# Fitting a helical minibinder to a DUF3301 protein

How can a small protein grip a surface where greasy and charged side chains lie side by side? Burying hydrocarbon is favorable, but stripping water from a polar group is costly unless it finds a new partner. Our target, a DUF3301 domain-containing protein from Simiduia, poses this problem to an 82-residue minibinder. Every structure and binding outcome here is computed, not measured.

Target sequence: MLELTDLLWVFGVFWFGWYALQVARLKELTLQAANRHCEQHGVQLLDATVALRKLAVARDSAGWLRIRRIYAFEFTATGEDRNNGFISLLGPKVEAIELAPHRIH

Starting binder: PNPEEAEKILKEMIEDIKLQIEDIKNIIKLYKKLKKKLKRAKKSGASKKEIEKAEREVKKSAIIILQAIITVAMQINEILNA

Folding the sequences together gives this model.
């Protein structure tokens, strides 16, 4: 009987589930940050879905290795254009938000 | 969206996943470099503190690779559930 192996599977599944929830929370945080940033600049976030584009690794301010996640989103300045924006997260923190050049009026 | 726009969006998502897999390969290269650094430090008789620092960096990079793989797996699941 492989009861120890069963315990390892149970812990593995639990850990995977916990981490999956953390990744989902990061995506939601990114969506909220993108929406707030777009509102502050007088533009509207298009397609509420934020898509992950790039993974990298970098050191945080304390020197620890973290995953850098770059999400792409789209926004409109006039209601008739589509412009790209990017959000860079370093681990759990928003590192930068950038809007591509766009027409103001 | 119409079928043509849906196909284009799906193709772009798949291409993004391919690029992210390439990024994971680069993180694995970093892991290999850190592991070689640890091996050399042990061979050259470096201090216990230097060996422990190198070991922590190797362990952290291995954890990062696992986390990156899980992140891409979740993105694939989003596509399959769309």
């Amino acid at each position: 009987m492989l009861e120890l192996t069963d315990l390892l599977w149970v812990f593995g599944v639990f850990w995977f589930g916990w981490y999956a929830l953390q990744v989902a929370r990061l995506k939601e945080l990114t969506l909220q940050a993108a929406n707030r940033h777009c509102e502050q600049h007088g533009v509207q976030l298009l397609d509420a879905t934020v898509a992950l584009r790039k993974l990298a690794v970098a050191r945080d301010s304390a020197g620890w290795l973290r995953i850098r996640r770059i999400y792409a989103f789209e926004f409109t300045a006039t209601g008739e254009d589509r412009n790209n924006g990017f959000i860079s997260l370093l681990g759990p923190k928003v590192e930068a938000i950038e809007l591509a050049p766009h027409r103001i009026h | 969206p119409n079928p043509e726009e849906a196909e284009k969006i799906l193709k772009e998502m798949i291409e993004d996943i391919k690029l992210q897999i390439e990024d994971i390969k680069n993180i694995i290269k970093l892991y290999k470099k850190l592991k070689k650094k640890l091996k050399r430090a042990k061979k050259s008789g470096a201090s216990k503190k230097e060996i422990e620092k190198a070991e922590r960096e190797v362990k952290k990079s291995a954890i990062i690779i696992l986390q990156a793989i899980i992140t891409v797996a979740m993105q694939i699941n989003e596509i399959l559930n769309a």

Each design makes substitutions in the current lead, the best binder so far, beginning with the starting sequence.

## Design 1

Problem: The starting binder has no dependable docked position, so its contacts are unknown. D23F replaces an acid in its first helix with an aromatic ring. Is the variant predicted to bind more strongly or more weakly?

Solution: More weakly. Its placement is also uncertain, so contacts cannot explain the loss.

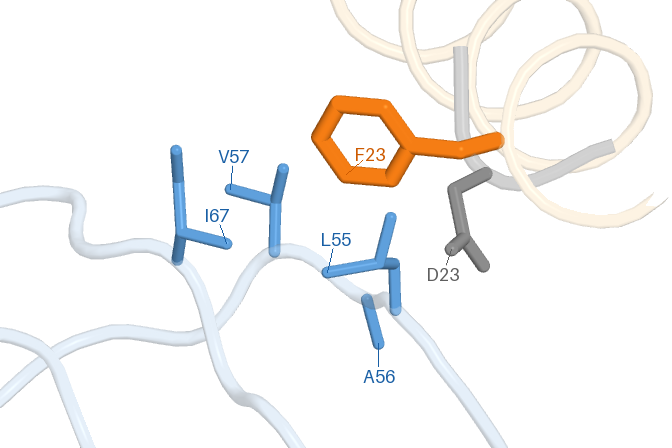
D23F near target L55, A56, V57 and I67, with the old binder laid onto the new pose, the old side chain gray, the new one orange and target residues blue. Only one of the repeated predictions is pictured each time, with dashes for its possible hydrogen bonds; only those that persist from model to model count as bonds in the text.

## Design 2

Problem: I64F+Q75V adds a ring and removes an amide in the second helix. Is it expected to bind less well than the current lead?

Solution: Yes, less well. The added hydrophobic surface yields no reliable binding arrangement.

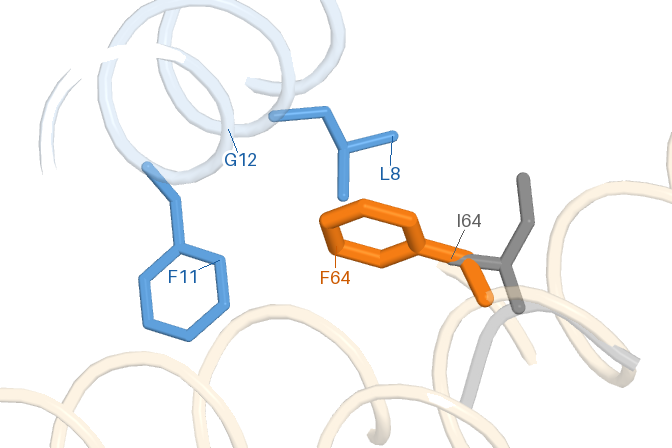
I64F near target L8, F11 and G12, with the old binder overlaid on the new pose.

## Design 3

Problem: D16L+D23W exchanges two first-helix acids for hydrophobic residues. Is modelled binding tighter or looser?

Solution: Looser. The binder sheds negative charge but finds no definite site.

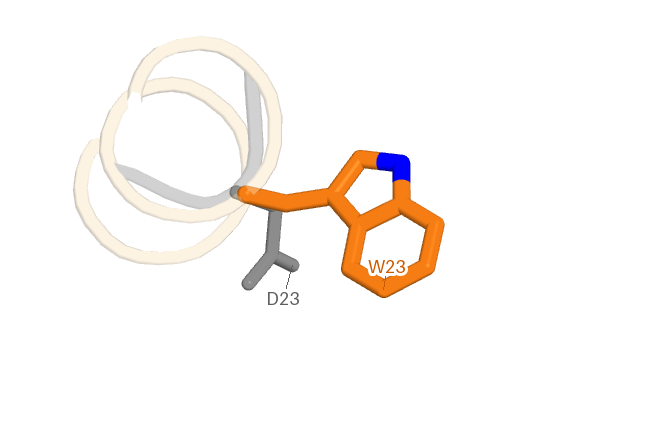
D23W, with the old binder overlaid on the new pose.

## Design 4

Problem: K60H+I64Y puts two polar rings in the second helix. True or false: this would impair recognition of the target?

Solution: True, by prediction. Neither ring can be assigned a target partner.

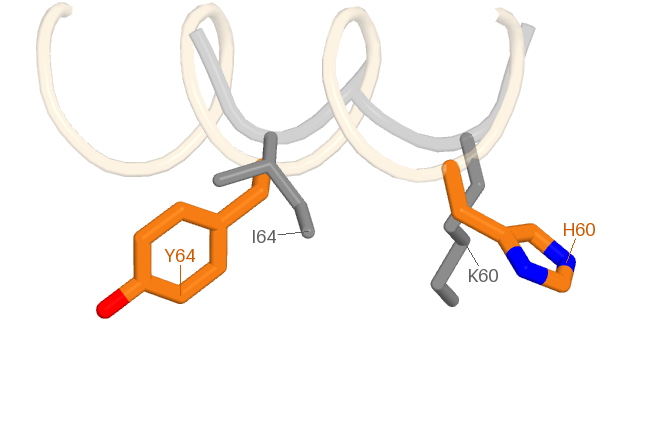
K60H and I64Y, with the old binder aligned to the new pose.

## Design 5

Problem: I64F alone trades a branched side chain for a flat ring. Should we expect a stronger or weaker binder?

Solution: Weaker in the model. Phenylalanine is unfavorable here even without Q75V, though the uncertain docking hides why.

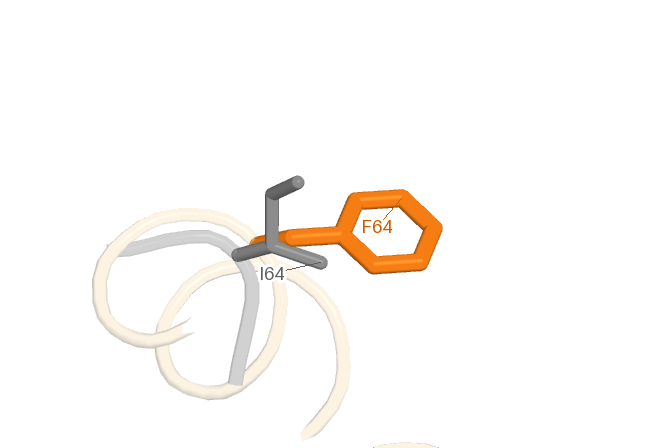
I64F, with the old binder superimposed on the new pose.

## Design 6

Problem: D23K reverses a first-helix charge. Does the variant bind less well in the prediction?

Solution: Yes, less well, and its location remains unresolved. Lysine, like phenylalanine, ranks below aspartate here.

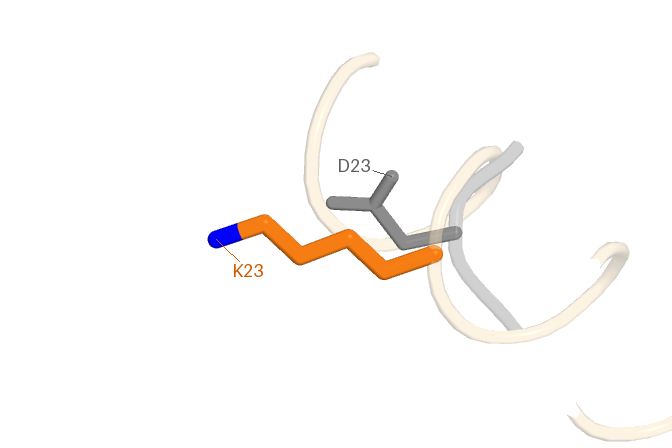
D23K, with the old binder overlaid on the new pose.

## Design 7

Problem: M13K+Q67L adds a charge to the first helix and hydrocarbon to the second. Is computed binding tighter or looser?

Solution: Looser. No trustworthy complex emerges, and either substitution could be responsible.

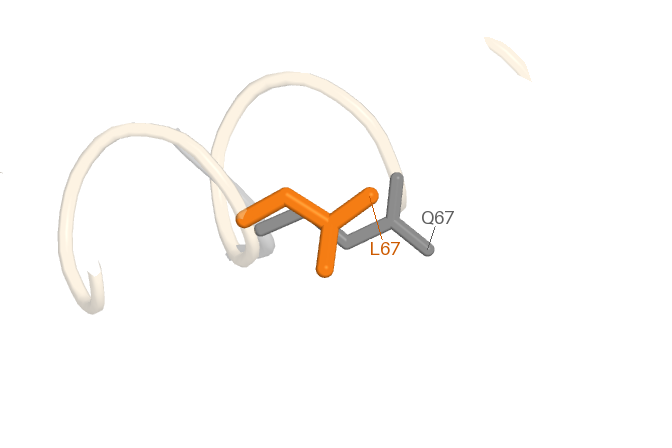
Q67L, with the old binder aligned to the new pose.

## Design 8

Problem: A68W gives a tiny second-helix residue a bulky indole. True or false: recognition would suffer?

Solution: True, it is predicted to suffer. Crowding is conceivable, but there are no reliable contacts to check.

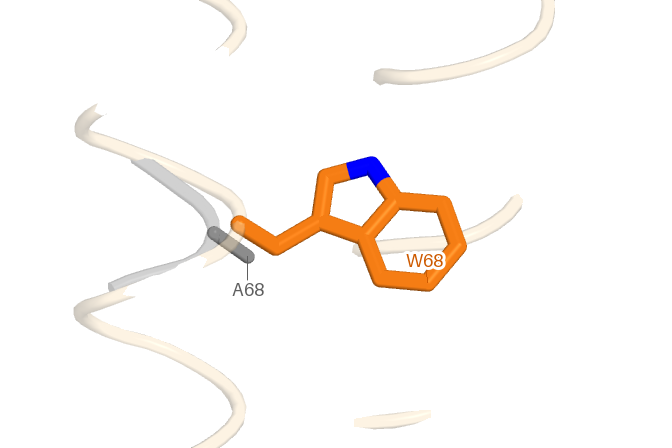
A68W, with the old binder superimposed on the new pose.

## Design 9

Problem: I24F+E57W places an aromatic residue in each helix. Is predicted binding stronger or weaker?

Solution: Weaker, again without a settled interface. The starting binder remains the current lead.

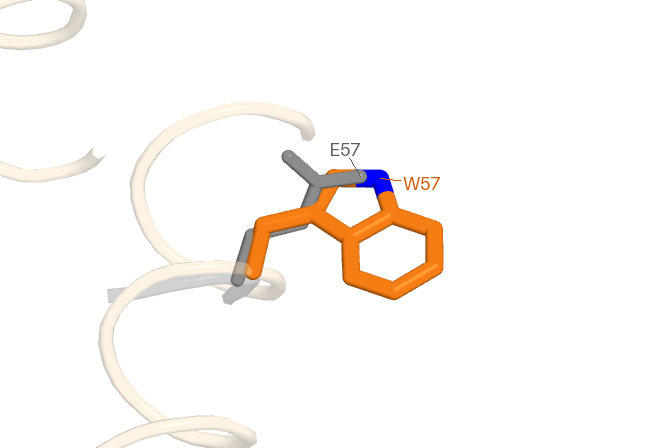
E57W, with the old binder overlaid on the new pose.

## Design 10

Problem: I70V+M74S shrinks two second-helix side chains, making one polar. Should it bind less well than the current lead?

Solution: Yes, the prediction is worse. Its placement is too doubtful to supply a reason.

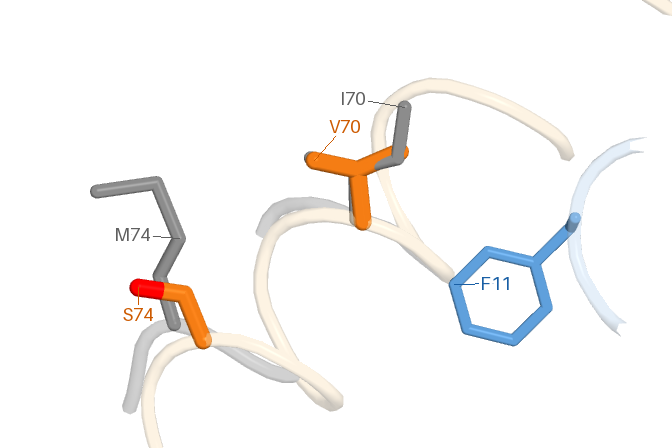
I70V and M74S with target F11, the old binder aligned to the new pose.

## Design 11

Problem: E57D+L66F shortens an acid and replaces a leucine with a ring, both in the second helix. Is modelled binding tighter or looser?

Solution: Far tighter, and this becomes the current lead. A well-defined complex appears, with binder D57 forming a salt bridge to target R59 and resting against target L65. Binder F66 lies against target Y19. An ion pair on the target's strands and an aromatic contact on its helical region may together fix the orientation, but we cannot credit either substitution alone.

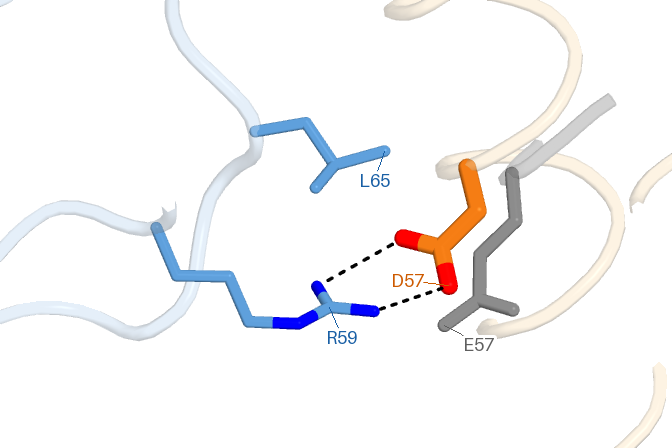
E57D beside target R59 and L65.

## Design 12

Problem: In the binder's first helix, Q20 lies against target L52 and hydrogen-bonds to its backbone, while binder L34 grazes target L65. True or false: Q20R+L34Q would impair recognition?

Solution: True, and the predicted loss is large, leaving no reliable docking. Arginine probably cannot reproduce the shorter amide's backbone bond, although losing leucine could also disturb the binder's own packing.

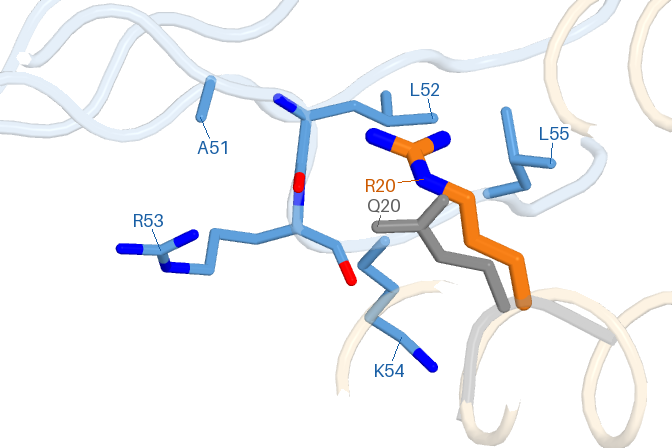
Q20R laid onto the current lead's pose, beside target A51 through L55.

## Design 13

Problem: Binder D23 pairs with target K54, touches target L55 and hydrogen-bonds to its backbone. Binder D57 engages target R59 and L65. Is D23L+D57N expected to bind more strongly or more weakly?

Solution: Far more weakly, with no defined placement. Both substitutions remove an acid facing a positive target residue, so lost salt bridges are a likely cause. A leucine side chain also cannot hydrogen-bond.

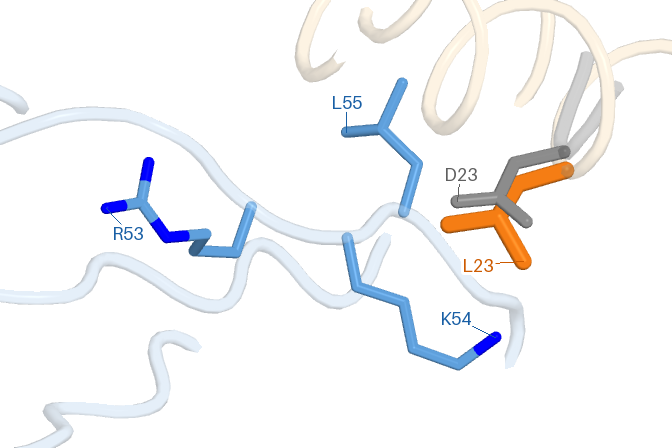
D23L laid onto the current lead's pose, beside target R53, K54 and L55.

## Design 14

Problem: Binder I70 contacts target F16, Y19 and A20, while binder M74 reaches target A20, V23 and A24. Is I70V+M74V predicted to bind less well?

Solution: No, it is predicted to bind better and becomes the current lead. V70 keeps the same partners, and V74 retains target A20 and V23. Compact hydrocarbons may sit more comfortably against this helical surface. Design 10 also contains I70V, but with polar serine at 74 and without E57D+L66F, so neither valine's contribution is isolated.

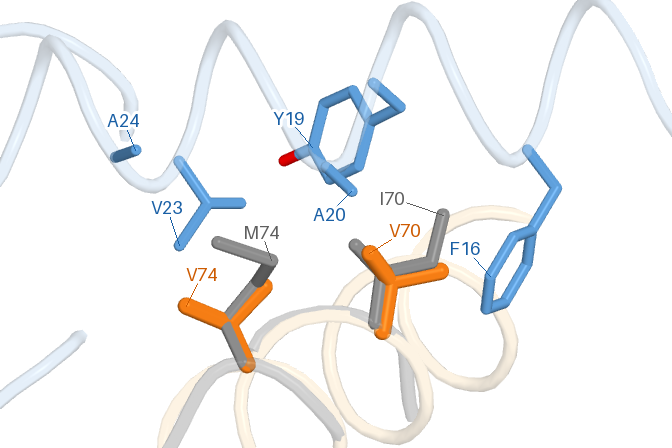
I70V and M74V against target F16, Y19, A20, V23 and A24.

## Design 15

Problem: Near the end of the binder's second helix, E78 lies along target K27 and forms a salt bridge with it. Does E78K make computed binding tighter or looser?

Solution: Far looser, and the docking becomes uncertain. The likely cause is that attraction gives way to repulsion between two lysines.

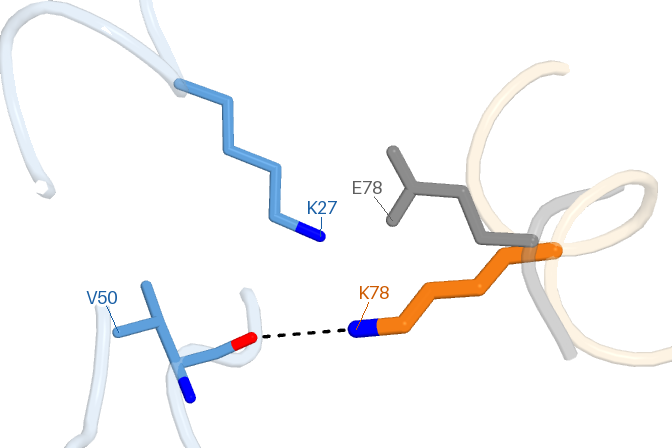
E78K with target K27 and V50.

## Design 16

Problem: Binder I24 only brushes target L55, whereas binder Q67 nestles against target Y19 and I67. True or false: I24L+Q67R would impair recognition?

Solution: True, severely so in the model, which no longer places the binder reliably. Arginine may be too long for this spot and may be repelled by nearby target R66 and R69. A contribution from I24L cannot be excluded.

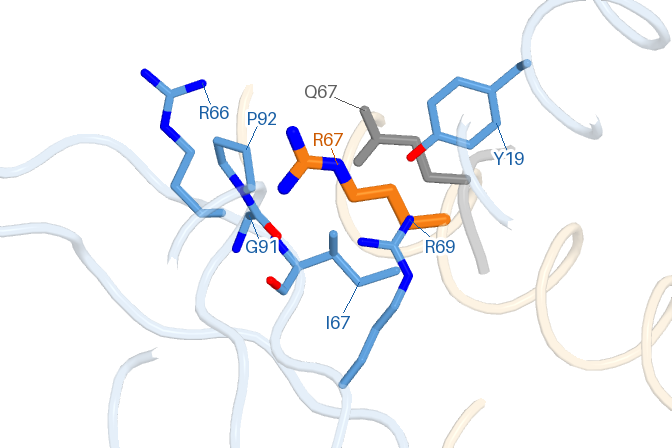
Q67R laid onto the current lead's pose, near target Y19, R66, I67 and R69.

## Design 17

Problem: Q67W+V74I enlarges two binder residues, the first touching target Y19 and I67, the second target A20 and V23. Is predicted binding stronger or weaker?

Solution: Far weaker, with no dependable interface. Extra bulk at either position could hold the second helix away from the target. Position 74 does accommodate flexible methionine, so size alone would not explain a penalty for isoleucine.

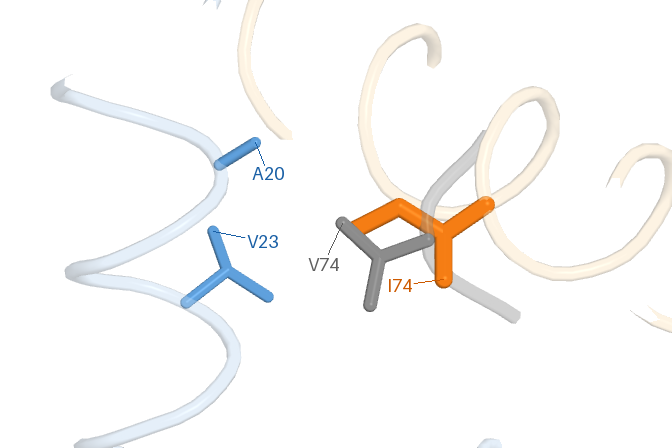
V74I laid onto the current lead's pose, against target A20 and V23.

## Design 18

Problem: In the second helix, binder K60 leans on target W64 and sits close to target R66. Is K60D expected to bind less well?

Solution: No, predicted binding improves, and this becomes the current lead. D60 makes only glancing contact with target W64 and L65 and forms no salt bridge. Relieving repulsion from target R66 plausibly outweighs the lost packing.

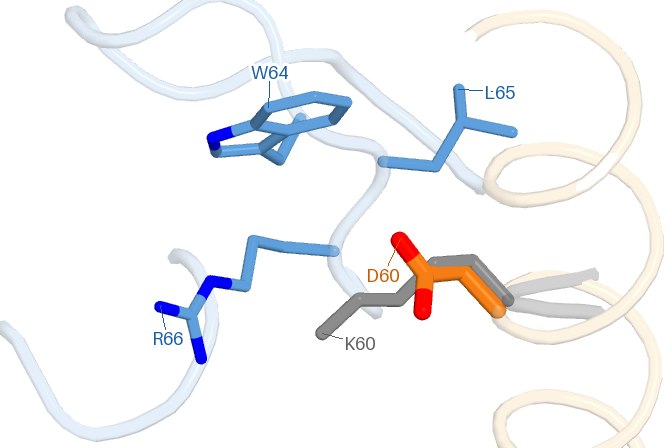
K60D beside target W64, L65 and R66.

## Design 19

Problem: Binder K53, also in the second helix, sits near positively charged target R59. Does K53Y make modelled binding tighter or looser?

Solution: Neither; predicted affinity is about the same, so the current lead keeps K53. The tyrosine finds no consistent target partner. Perhaps water already screens the lysine's charge, leaving little to gain by removing it.

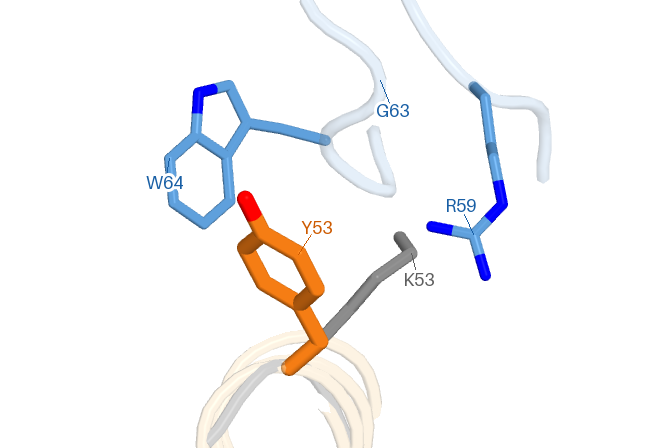
K53Y with target R59, G63 and W64.

## What this target wants

The best binder overall is design 18, which carries E57D+K60D+L66F+I70V+M74V. It is predicted to bind far better than the start, through a confidently modelled interface.

Final binder: PNPEEAEKILKEMIEDIKLQIEDIKNIIKLYKKLKKKLKRAKKSGASKKEIEKAERDVKDSAIIIFQAIVTVAVQINEILNA

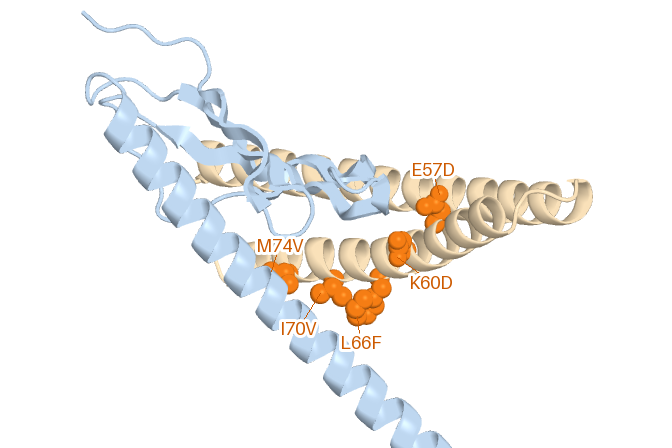
The final complex, with the target pale blue, the binder pale orange and side chains that differ from the start as orange spheres.

The predictions favor a hydrophobic center bordered by acids. Binder D23, D57 and E78 pair with target K54, R59 and K27, respectively, and aspartate is preferred to lysine at binder position 60.

Against the target's helical region, the favored combination is an aromatic ring at binder position 66, meeting target F16 and Y19, with compact hydrophobic residues at binder positions 70 and 74. On the strands, aliphatic binder residues I27, L30 and I64 cover target V57, with I64 also reaching target L65 through I67.

Neutral polar side chains complete the modelled fit. Binder Q20 and Q75 hydrogen-bond to the backbone of target L52, binder T71 bonds to target R69, and binder Q67 spans target Y19 and I67.

The predictions argue against reversing the charge at binder position 23 or 78, or neutralizing 23 and 57 together. Arginine at 20 or 67 and enlargement of Q67 and V74 also look unfavorable, though that evidence comes from paired substitutions. Simply adding large hydrophobic residues seldom helps: the predictions favor side chains whose size and charge match the patch they face.